The target is the protein component of ribonuclease P from the Parcubacteria group.

Target sequence: MLNAINRLTKKRDIQAVFKKGRWQDAPFLTIKFLLSQGHASRFCFSISNKVSKLAIKRNLIKRRLRHAIRELLPQIKIGYDVVAIVKPEIIKASYQEIEQALEQALRQAGLLSC

Starting nanobody, with both chains numbered sequentially and not by an antibody scheme: QVQLQESGGGLVQPGGSLRLSCAASGSIIRYYATGWYRQPPGKQREWVATIFVSGRTIYADSVKGRFAISRDNAKNTVYLQMNDLKPEDTAVYYCNALRSLSESWGQGTQVTVSS

Folding the sequences together gives this model.
Amino acid sequence: MLNAINRLTKKRDIQAVFKKGRWQDAPFLTIKFLLSQGHASRFCFSISNKVSKLAIKRNLIKRRLRHAIRELLPQIKIGYDVVAIVKPEIIKASYQEIEQALEQALRQAGLLSC
Amino acid sequence: QVQLQESGGGLVQPGGSLRLSCAASGSIIRYYATGWYRQPPGKQREWVATIFVSGRTIYADSVKGRFAISRDNAKNTVYLQMNDLKPEDTAVYYCNALRSLSESWGQGTQVTVSS
């Protein structure tokens, strides 16, 4: 479960990421990210019906992504707003593959501390 | 600790093919998820394709159906077969193994697609 300080929820803030943010493509997902005034990094997961028509499956994917972010959080630089846009291929991925893809995306974007 | 060396780049006409190699030493490549990346002129490095430890492959949309990533465990090498090459594929290509001790990018291998 992801703590509230790490949740990106306000519509204005999400829109800013889409308008001004940089992006990084990766397996199963694309991240868009924007530096945001030094508060904790915040995450939003966008999973459309194209990924799955079943809400229960979309919620499972969100839970896996939130768990992966929680595990990576000690390495994640502070102060970024991040929207993860999920691709349909994630349906067949294992948790380990999802975690690796998310780590790859964050590392390529320069959002991980070494 | 795995060390990776890219090779196989060159000059090719549009529609042509090339096979890139990512030769590993110091460790066994099948223990790592391995990706190909490219840096087009004047642009940032972008992800191209990944082969996971399981053997599952996944590709960026821009190369799906034209590129194929594979692994040869006997040769300790990951390949990128590039078919139907386009001028937009011109870039320096790099391979990288996720969660290896090698965090720096190598020199890569240049692919140039022009008539």

All structures and binding effects described here are model predictions, and none is an experimental measurement.

## Candidate 1: positions 52 and 98

With F52→A in CDR2 and L98→M in CDR3, the nanobody is predicted to bind far more weakly than the starting design, which remains the incumbent. F52 lies against target P27, F28 and E97, and L98 against the target's helical Q100, E103 and Q104. The variant cannot be placed reliably. Alanine removes a broad aromatic surface and methionine adds flexibility, so either could be responsible.

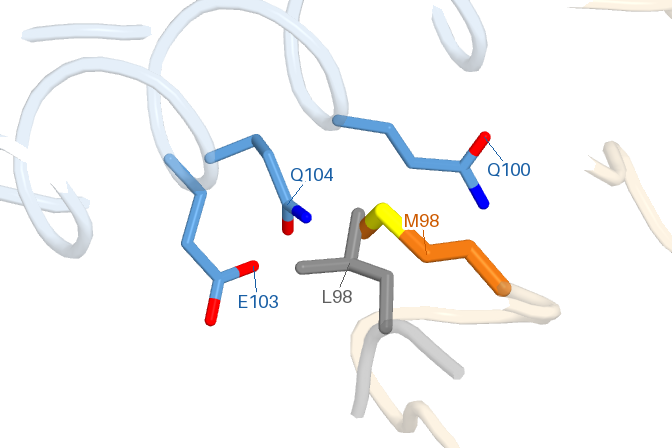
L98→M near target Q100, E103 and Q104, with the old side chain in gray, the new one in orange and target residues in blue. In every panel, a dashed line is a polar contact in that particular model; the description keeps to bonds found in a majority of the models.

## Candidate 2: position 99

The CDR3 mutation R99→T is computed to be unfavorable and is dropped. Arginine forms salt bridges with target E99 and E103, whereas the short, neutral threonine only grazes target R107. Losing a positive charge beside this acidic patch is the likely cost.

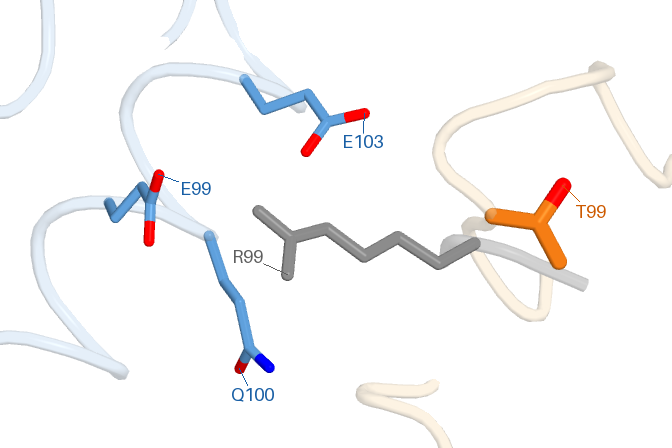
R99→T near target E99, Q100 and E103.

## Candidate 3: position 56

R56→V in CDR2 makes binding much less likely, by the model, and is rejected. Arginine rests against target F28, K92 and E97, hydrogen-bonds to the K92 backbone and pairs with the E97 charge. Valine has neither the reach nor the polar groups for this, and no dependable pose emerges, suggesting that the starting interface leans on these contacts.

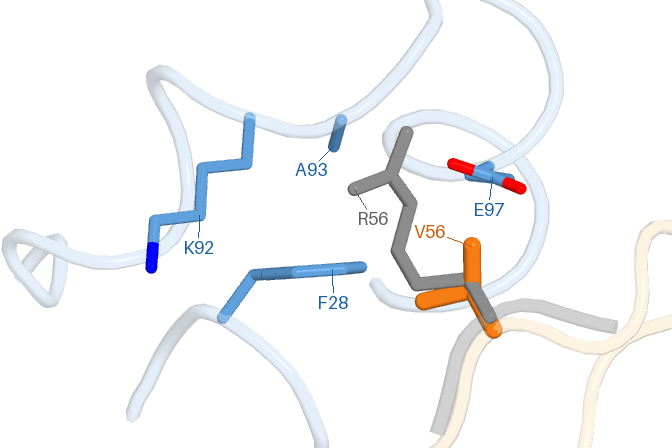
R56→V near target F28, K92, A93 and E97.

## Candidate 4: positions 52 and 99

Combining F52→Y with R99→H scores below the incumbent, which stays. Tyrosine keeps target F28 and E97 but loses P27, as does binder T50. Histidine, shorter than arginine and mostly uncharged, holds no lasting contact in place of the salt bridges. Both changes plausibly contribute.

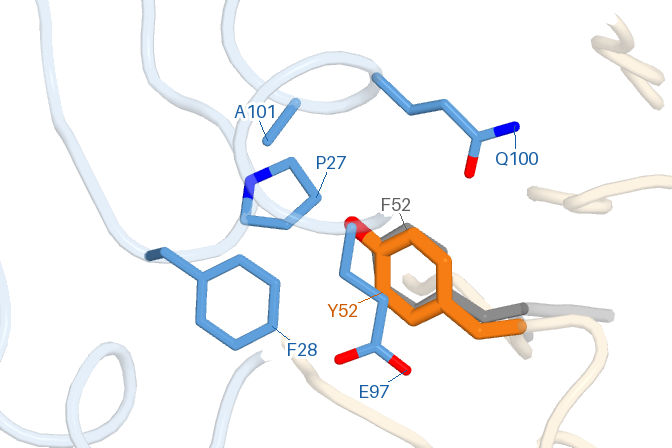
F52→Y near target P27, F28, E97 and Q100.

## Candidate 5: position 32

Y32→K in CDR1 is predicted to bind more tightly and becomes the incumbent. The tyrosine has no stable contact, but lysine lies along target Q100 and forms a salt bridge with target E103, which binder R99 relinquishes. CDR3 also gains contacts, with binder L101 reaching target Q75 and binder E103 meeting target R107. A long, positive side chain appears to suit this acidic part of the helix.

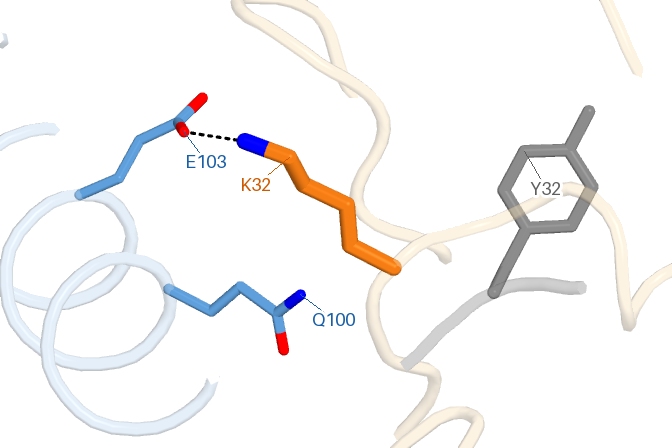
Y32→K near target Q100 and E103.

## Candidate 6: positions 52 and 56

The modelled interaction gets much weaker with F52→W and R56→S, so neither is kept. Tryptophan retains the phenylalanine's partners and adds target A101, while serine gives up arginine's salt bridge and backbone hydrogen bond, merely brushing target E97. Framework Y37 moves its hydrogen bond from target Q104 to Q108. The larger ring may displace the binder, but its effect cannot be separated from the loss of arginine.

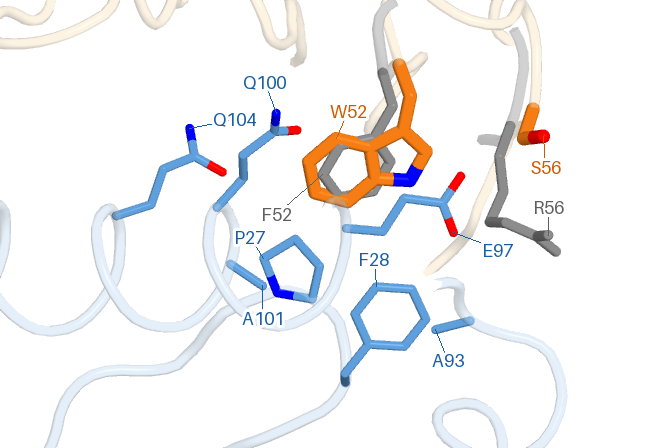
F52→W and R56→S near target P27, F28, E97 and A101.

## Candidate 7: positions 98 and 99

L98→I together with R99→T scores far below the incumbent and is discarded. Both original residues now touch the target helix only lightly, yet the variant has no reliable pose. Those faint contacts do not explain the loss; two side chains branched close to the backbone may instead alter the shape of CDR3.

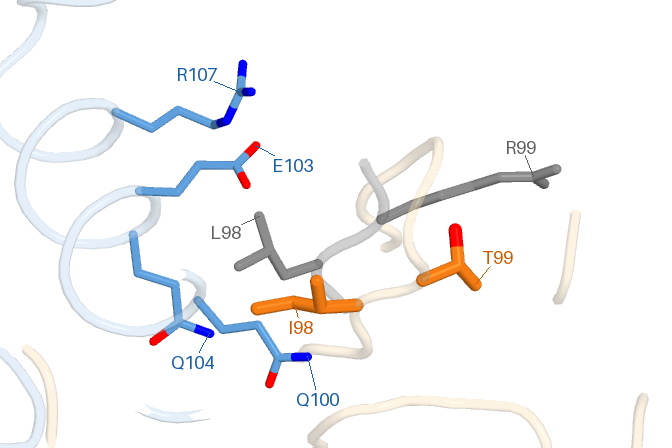
L98→I and R99→T near target Q100, E103, Q104 and R107.

## Candidate 8: positions 52 and 101

The pair F52→Y and L101→I is computed to be strongly unfavorable, leaving the incumbent in place. Tyrosine again loses target P27, and here Q100 too, hinting that its hydroxyl fits poorly. In CDR3, isoleucine keeps a backbone hydrogen bond to target R107 but loses the one to target E103, along with leucine's packing against target Q75 and C114.

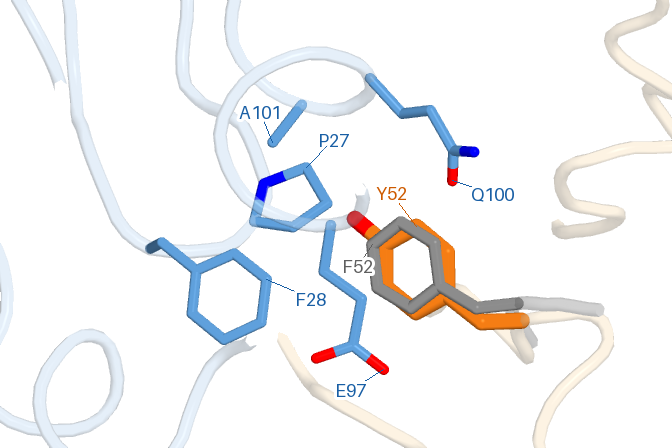
F52→Y near target P27, F28, E97 and Q100.

## Candidate 9: positions 58 and 103

I58→Y in CDR2 and E103→S in CDR3 leave predicted binding about the same and are not adopted. Tyrosine covers target P27, F28 and E89, as isoleucine does. Serine loses the glutamate's hydrogen bond to target Q108 and most of its contact with R107. Elsewhere, binder T50 gains a hydrogen bond to target Q104 while binder R56 sheds contacts, so gains and losses may cancel.

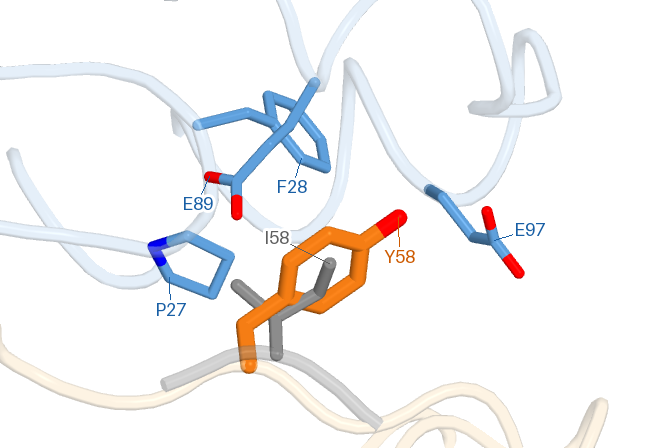
I58→Y near target P27, F28 and E89.

## Candidate 10: positions 54 and 56

A variant carrying S54→N and R56→W is far less likely to bind, by the model, and is set aside. Both original CDR2 residues engage target E97, serine through a hydrogen bond and arginine through a salt bridge. Larger, neutral replacements could crowd this carboxylate, although without a trustworthy pose that remains conjecture.

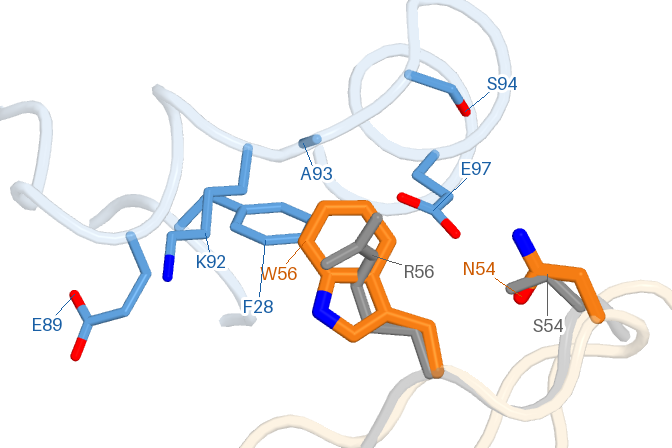
R56→W and S54→N laid onto the earlier design's pose, near target F28, K92 and E97.

## Candidate 11: positions 33 and 58

With A33→N in CDR1 and I58→Y, the modelled interaction gets stronger, and both mutations enter the incumbent. Alanine has no persistent contact, whereas asparagine just reaches target Q100 and Q104, whose amides are chemically compatible with its own. Tyrosine keeps target P27, F28 and E89; binder T50 gains a hydrogen bond to target Q104, and binder R56 leaves target F28. The made-together mutations cannot be credited separately.

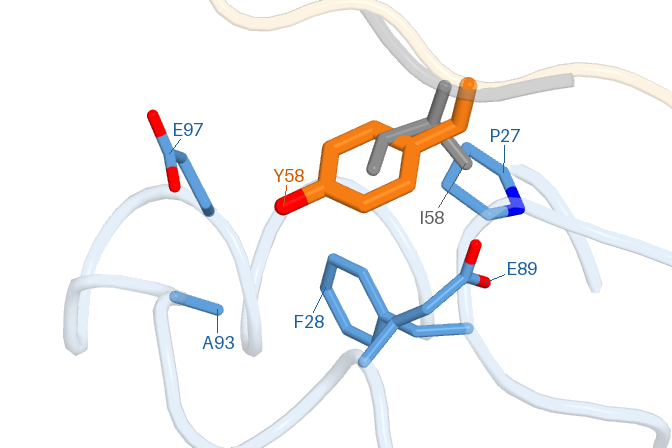
I58→Y near target P27, F28 and E89.

## Candidate 12: positions 58 and 102

Y58→E with S102→D is predicted to bind more weakly and is not retained. Glutamate touches the same target residues as tyrosine, but brings a negative charge beside E89 and the nonpolar P27 and F28, probably a poor match. In CDR3, aspartate loses serine's faint contact with target R107 and forms no salt bridge with it.

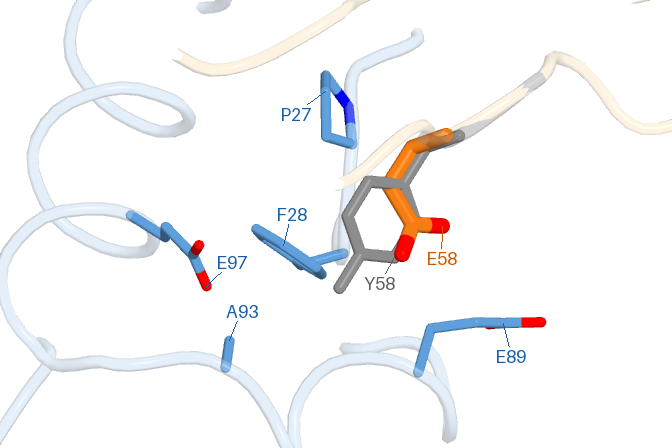
Y58→E near target P27, F28 and E89.

## Candidate 13: position 53

V53→S scores below the incumbent, so valine stays. Neither residue makes sustained contact with the target, and the contacts offer no explanation. Valine may help shape CDR2 between the contacting F52 and S54.

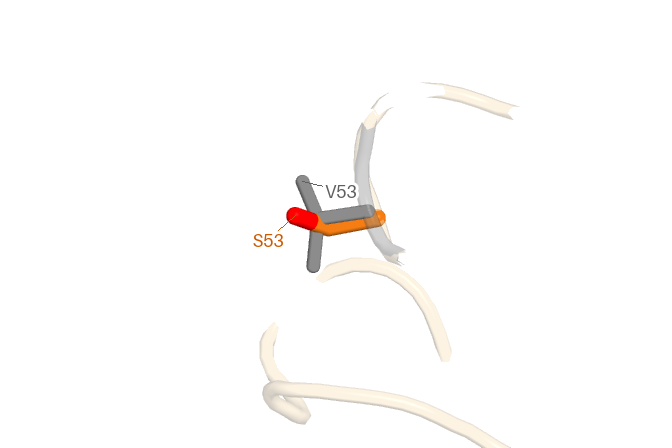
V53→S, with no target residue close enough to be drawn.

## Candidate 14: position 102

S102→A makes essentially no difference to predicted binding and is not carried forward. Serine skims target R107, and alanine skims target E103 and R107. The hydroxyl seems to contribute little at this edge of the interface.

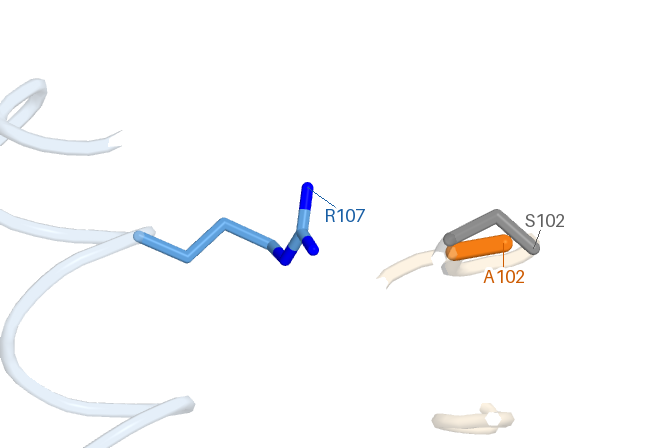
S102→A near target R107.

## Candidate 15: position 103

On its own, E103→S is computed to be about neutral, and the incumbent is unchanged. The binder's glutamate lies against target R107 and hydrogen-bonds to Q108, while serine retains only a light touch on R107. In this design, those contacts appear dispensable.

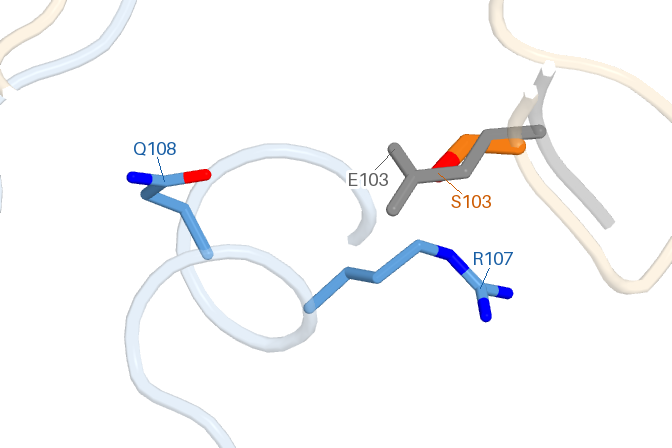
Binder E103→S near target R107 and Q108.

## Candidate 16: positions 56 and 102

R56→S with S102→G is computed to be favorable and becomes the incumbent. By now arginine holds only its salt bridge to target E97, which may make it cheaper to replace than before. Serine has just a glancing contact there, as glycine does with target R107.

The gains lie elsewhere: binder N33 hydrogen-bonds to target Q100, binder N96 hydrogen-bonds to target Q104, and binder L98 packs against Q104. Meanwhile, binder K32 loses its salt bridge, and binder Y37 and T50 their hydrogen bonds to Q104. Smaller residues may let the loops settle differently on the helix, though neither mutation is isolated.

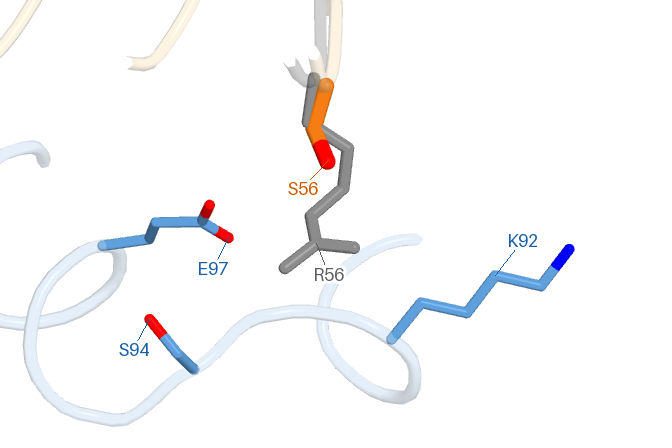
R56→S near target K92, S94 and E97.

## Candidate 17: positions 33 and 103

N33→F plus E103→S is predicted to bind much more weakly and is rejected. Phenylalanine touches target Q104 but cannot reproduce asparagine's hydrogen bonds to Q100 and Q104. Binder E103 now also bonds to target Q104, so serine may cost more than it did earlier. Binder K32 and Y37 recover contacts, but binder N96 and R45 lose their bonds to target Q104 and Q108, respectively.

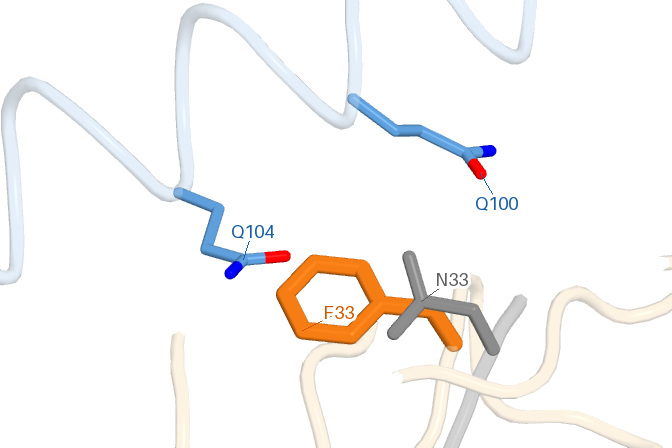
N33→F near target Q100 and Q104.

## Candidate 18: positions 33 and 98

The modelled interaction weakens sharply with N33→D and L98→M, and neither is kept. Both original residues meet target Q100 and Q104, and the variant yields no credible pose. Aspartate removes a hydrogen-bond donor and adds negative charge near an acidic stretch, while methionine changes the shape of the packing surface. Either may be at fault.

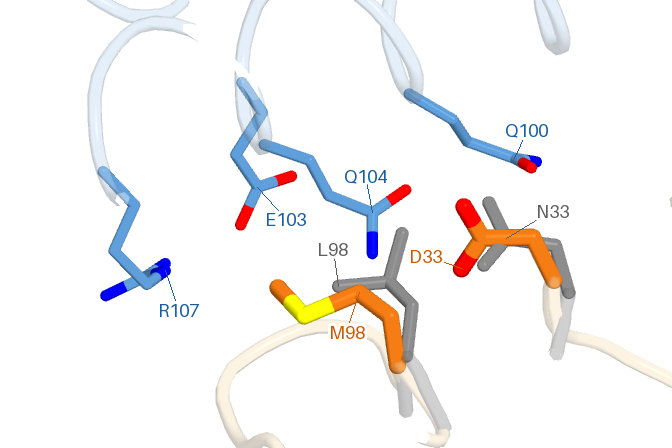
L98→M and N33→D laid onto the earlier design's pose, near target Q100, E103, Q104 and R107.

## Candidate 19: position 103

E103→G scores far below the incumbent and is dropped. Glycine loses the glutamate's hydrogen bond to target Q104 and its packing against R107. Binder N33 and N96 also let go of Q104, and binder R45 of target Q108, although binder Y37 regains a bond to Q104. The glutamate may now support this whole network, or glycine may make CDR3 too flexible.

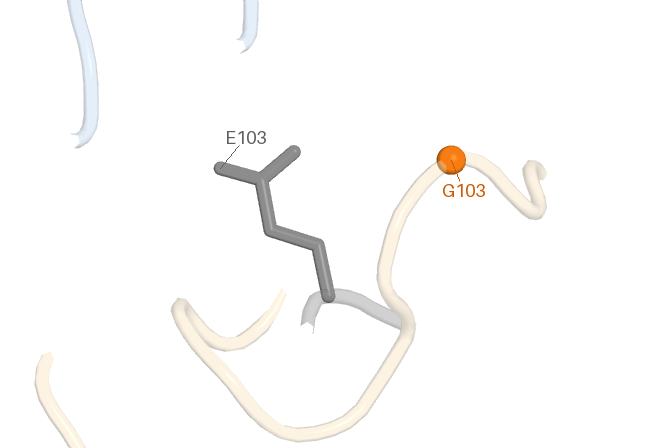
Binder E103→G, with the old binder laid onto the new pose and no target residue close enough to be drawn.

## The resulting design

Candidate 16 is the best overall, carrying Y32→K, A33→N, R56→S, I58→Y and S102→G. It scores far above the starting nanobody, and its predicted interface is confident.

Final sequence: QVQLQESGGGLVQPGGSLRLSCAASGSIIRYKNTGWYRQPPGKQREWVATIFVSGSTYYADSVKGRFAISRDNAKNTVYLQMNDLKPEDTAVYYCNALRSLGESWGQGTQVTVSS

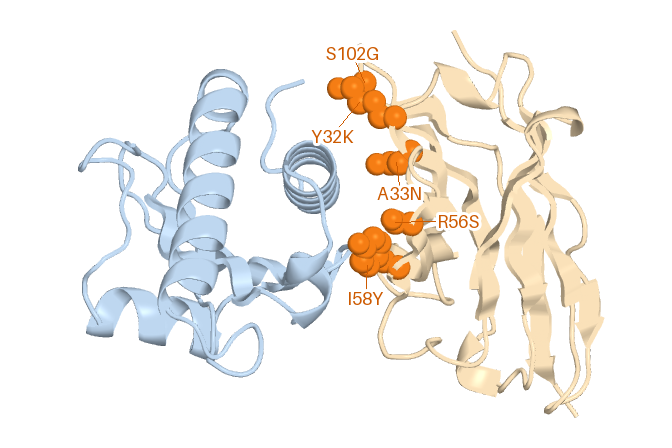
The whole final complex, with the target in pale blue, the binder in pale orange and side chains that differ from the start as orange spheres.

## What the predictions favor

At the target's P27–F28 loop, the predictions favor aromatic and nonpolar cover from binder F52 and Y58, assisted by framework W47 and by T50. Every replacement of F52 fares worse, though always alongside another mutation. Binder S54 supplies a hydrogen bond to target E97, and framework K64 a positive partner for target E89.

Along the target helix, the model prefers lysine at binder position 32, leucine at 98 and a hydrogen-bond network around target Q100 and Q104, built from binder N33, N96 and E103. Framework Y37 and R45 hold target Q108, and framework Q44 reaches target R22. Small residues at binder positions 56 and 102 are favored together in the later design, although removing R56 early is costly in every variant tried.

The predictions argue against valine at binder position 56, serine at 53, threonine at 99 and glycine at 103. On the weaker evidence of paired mutations, they also disfavor acidic residues at 33 and 58, phenylalanine at 33, and methionine or isoleucine at 98.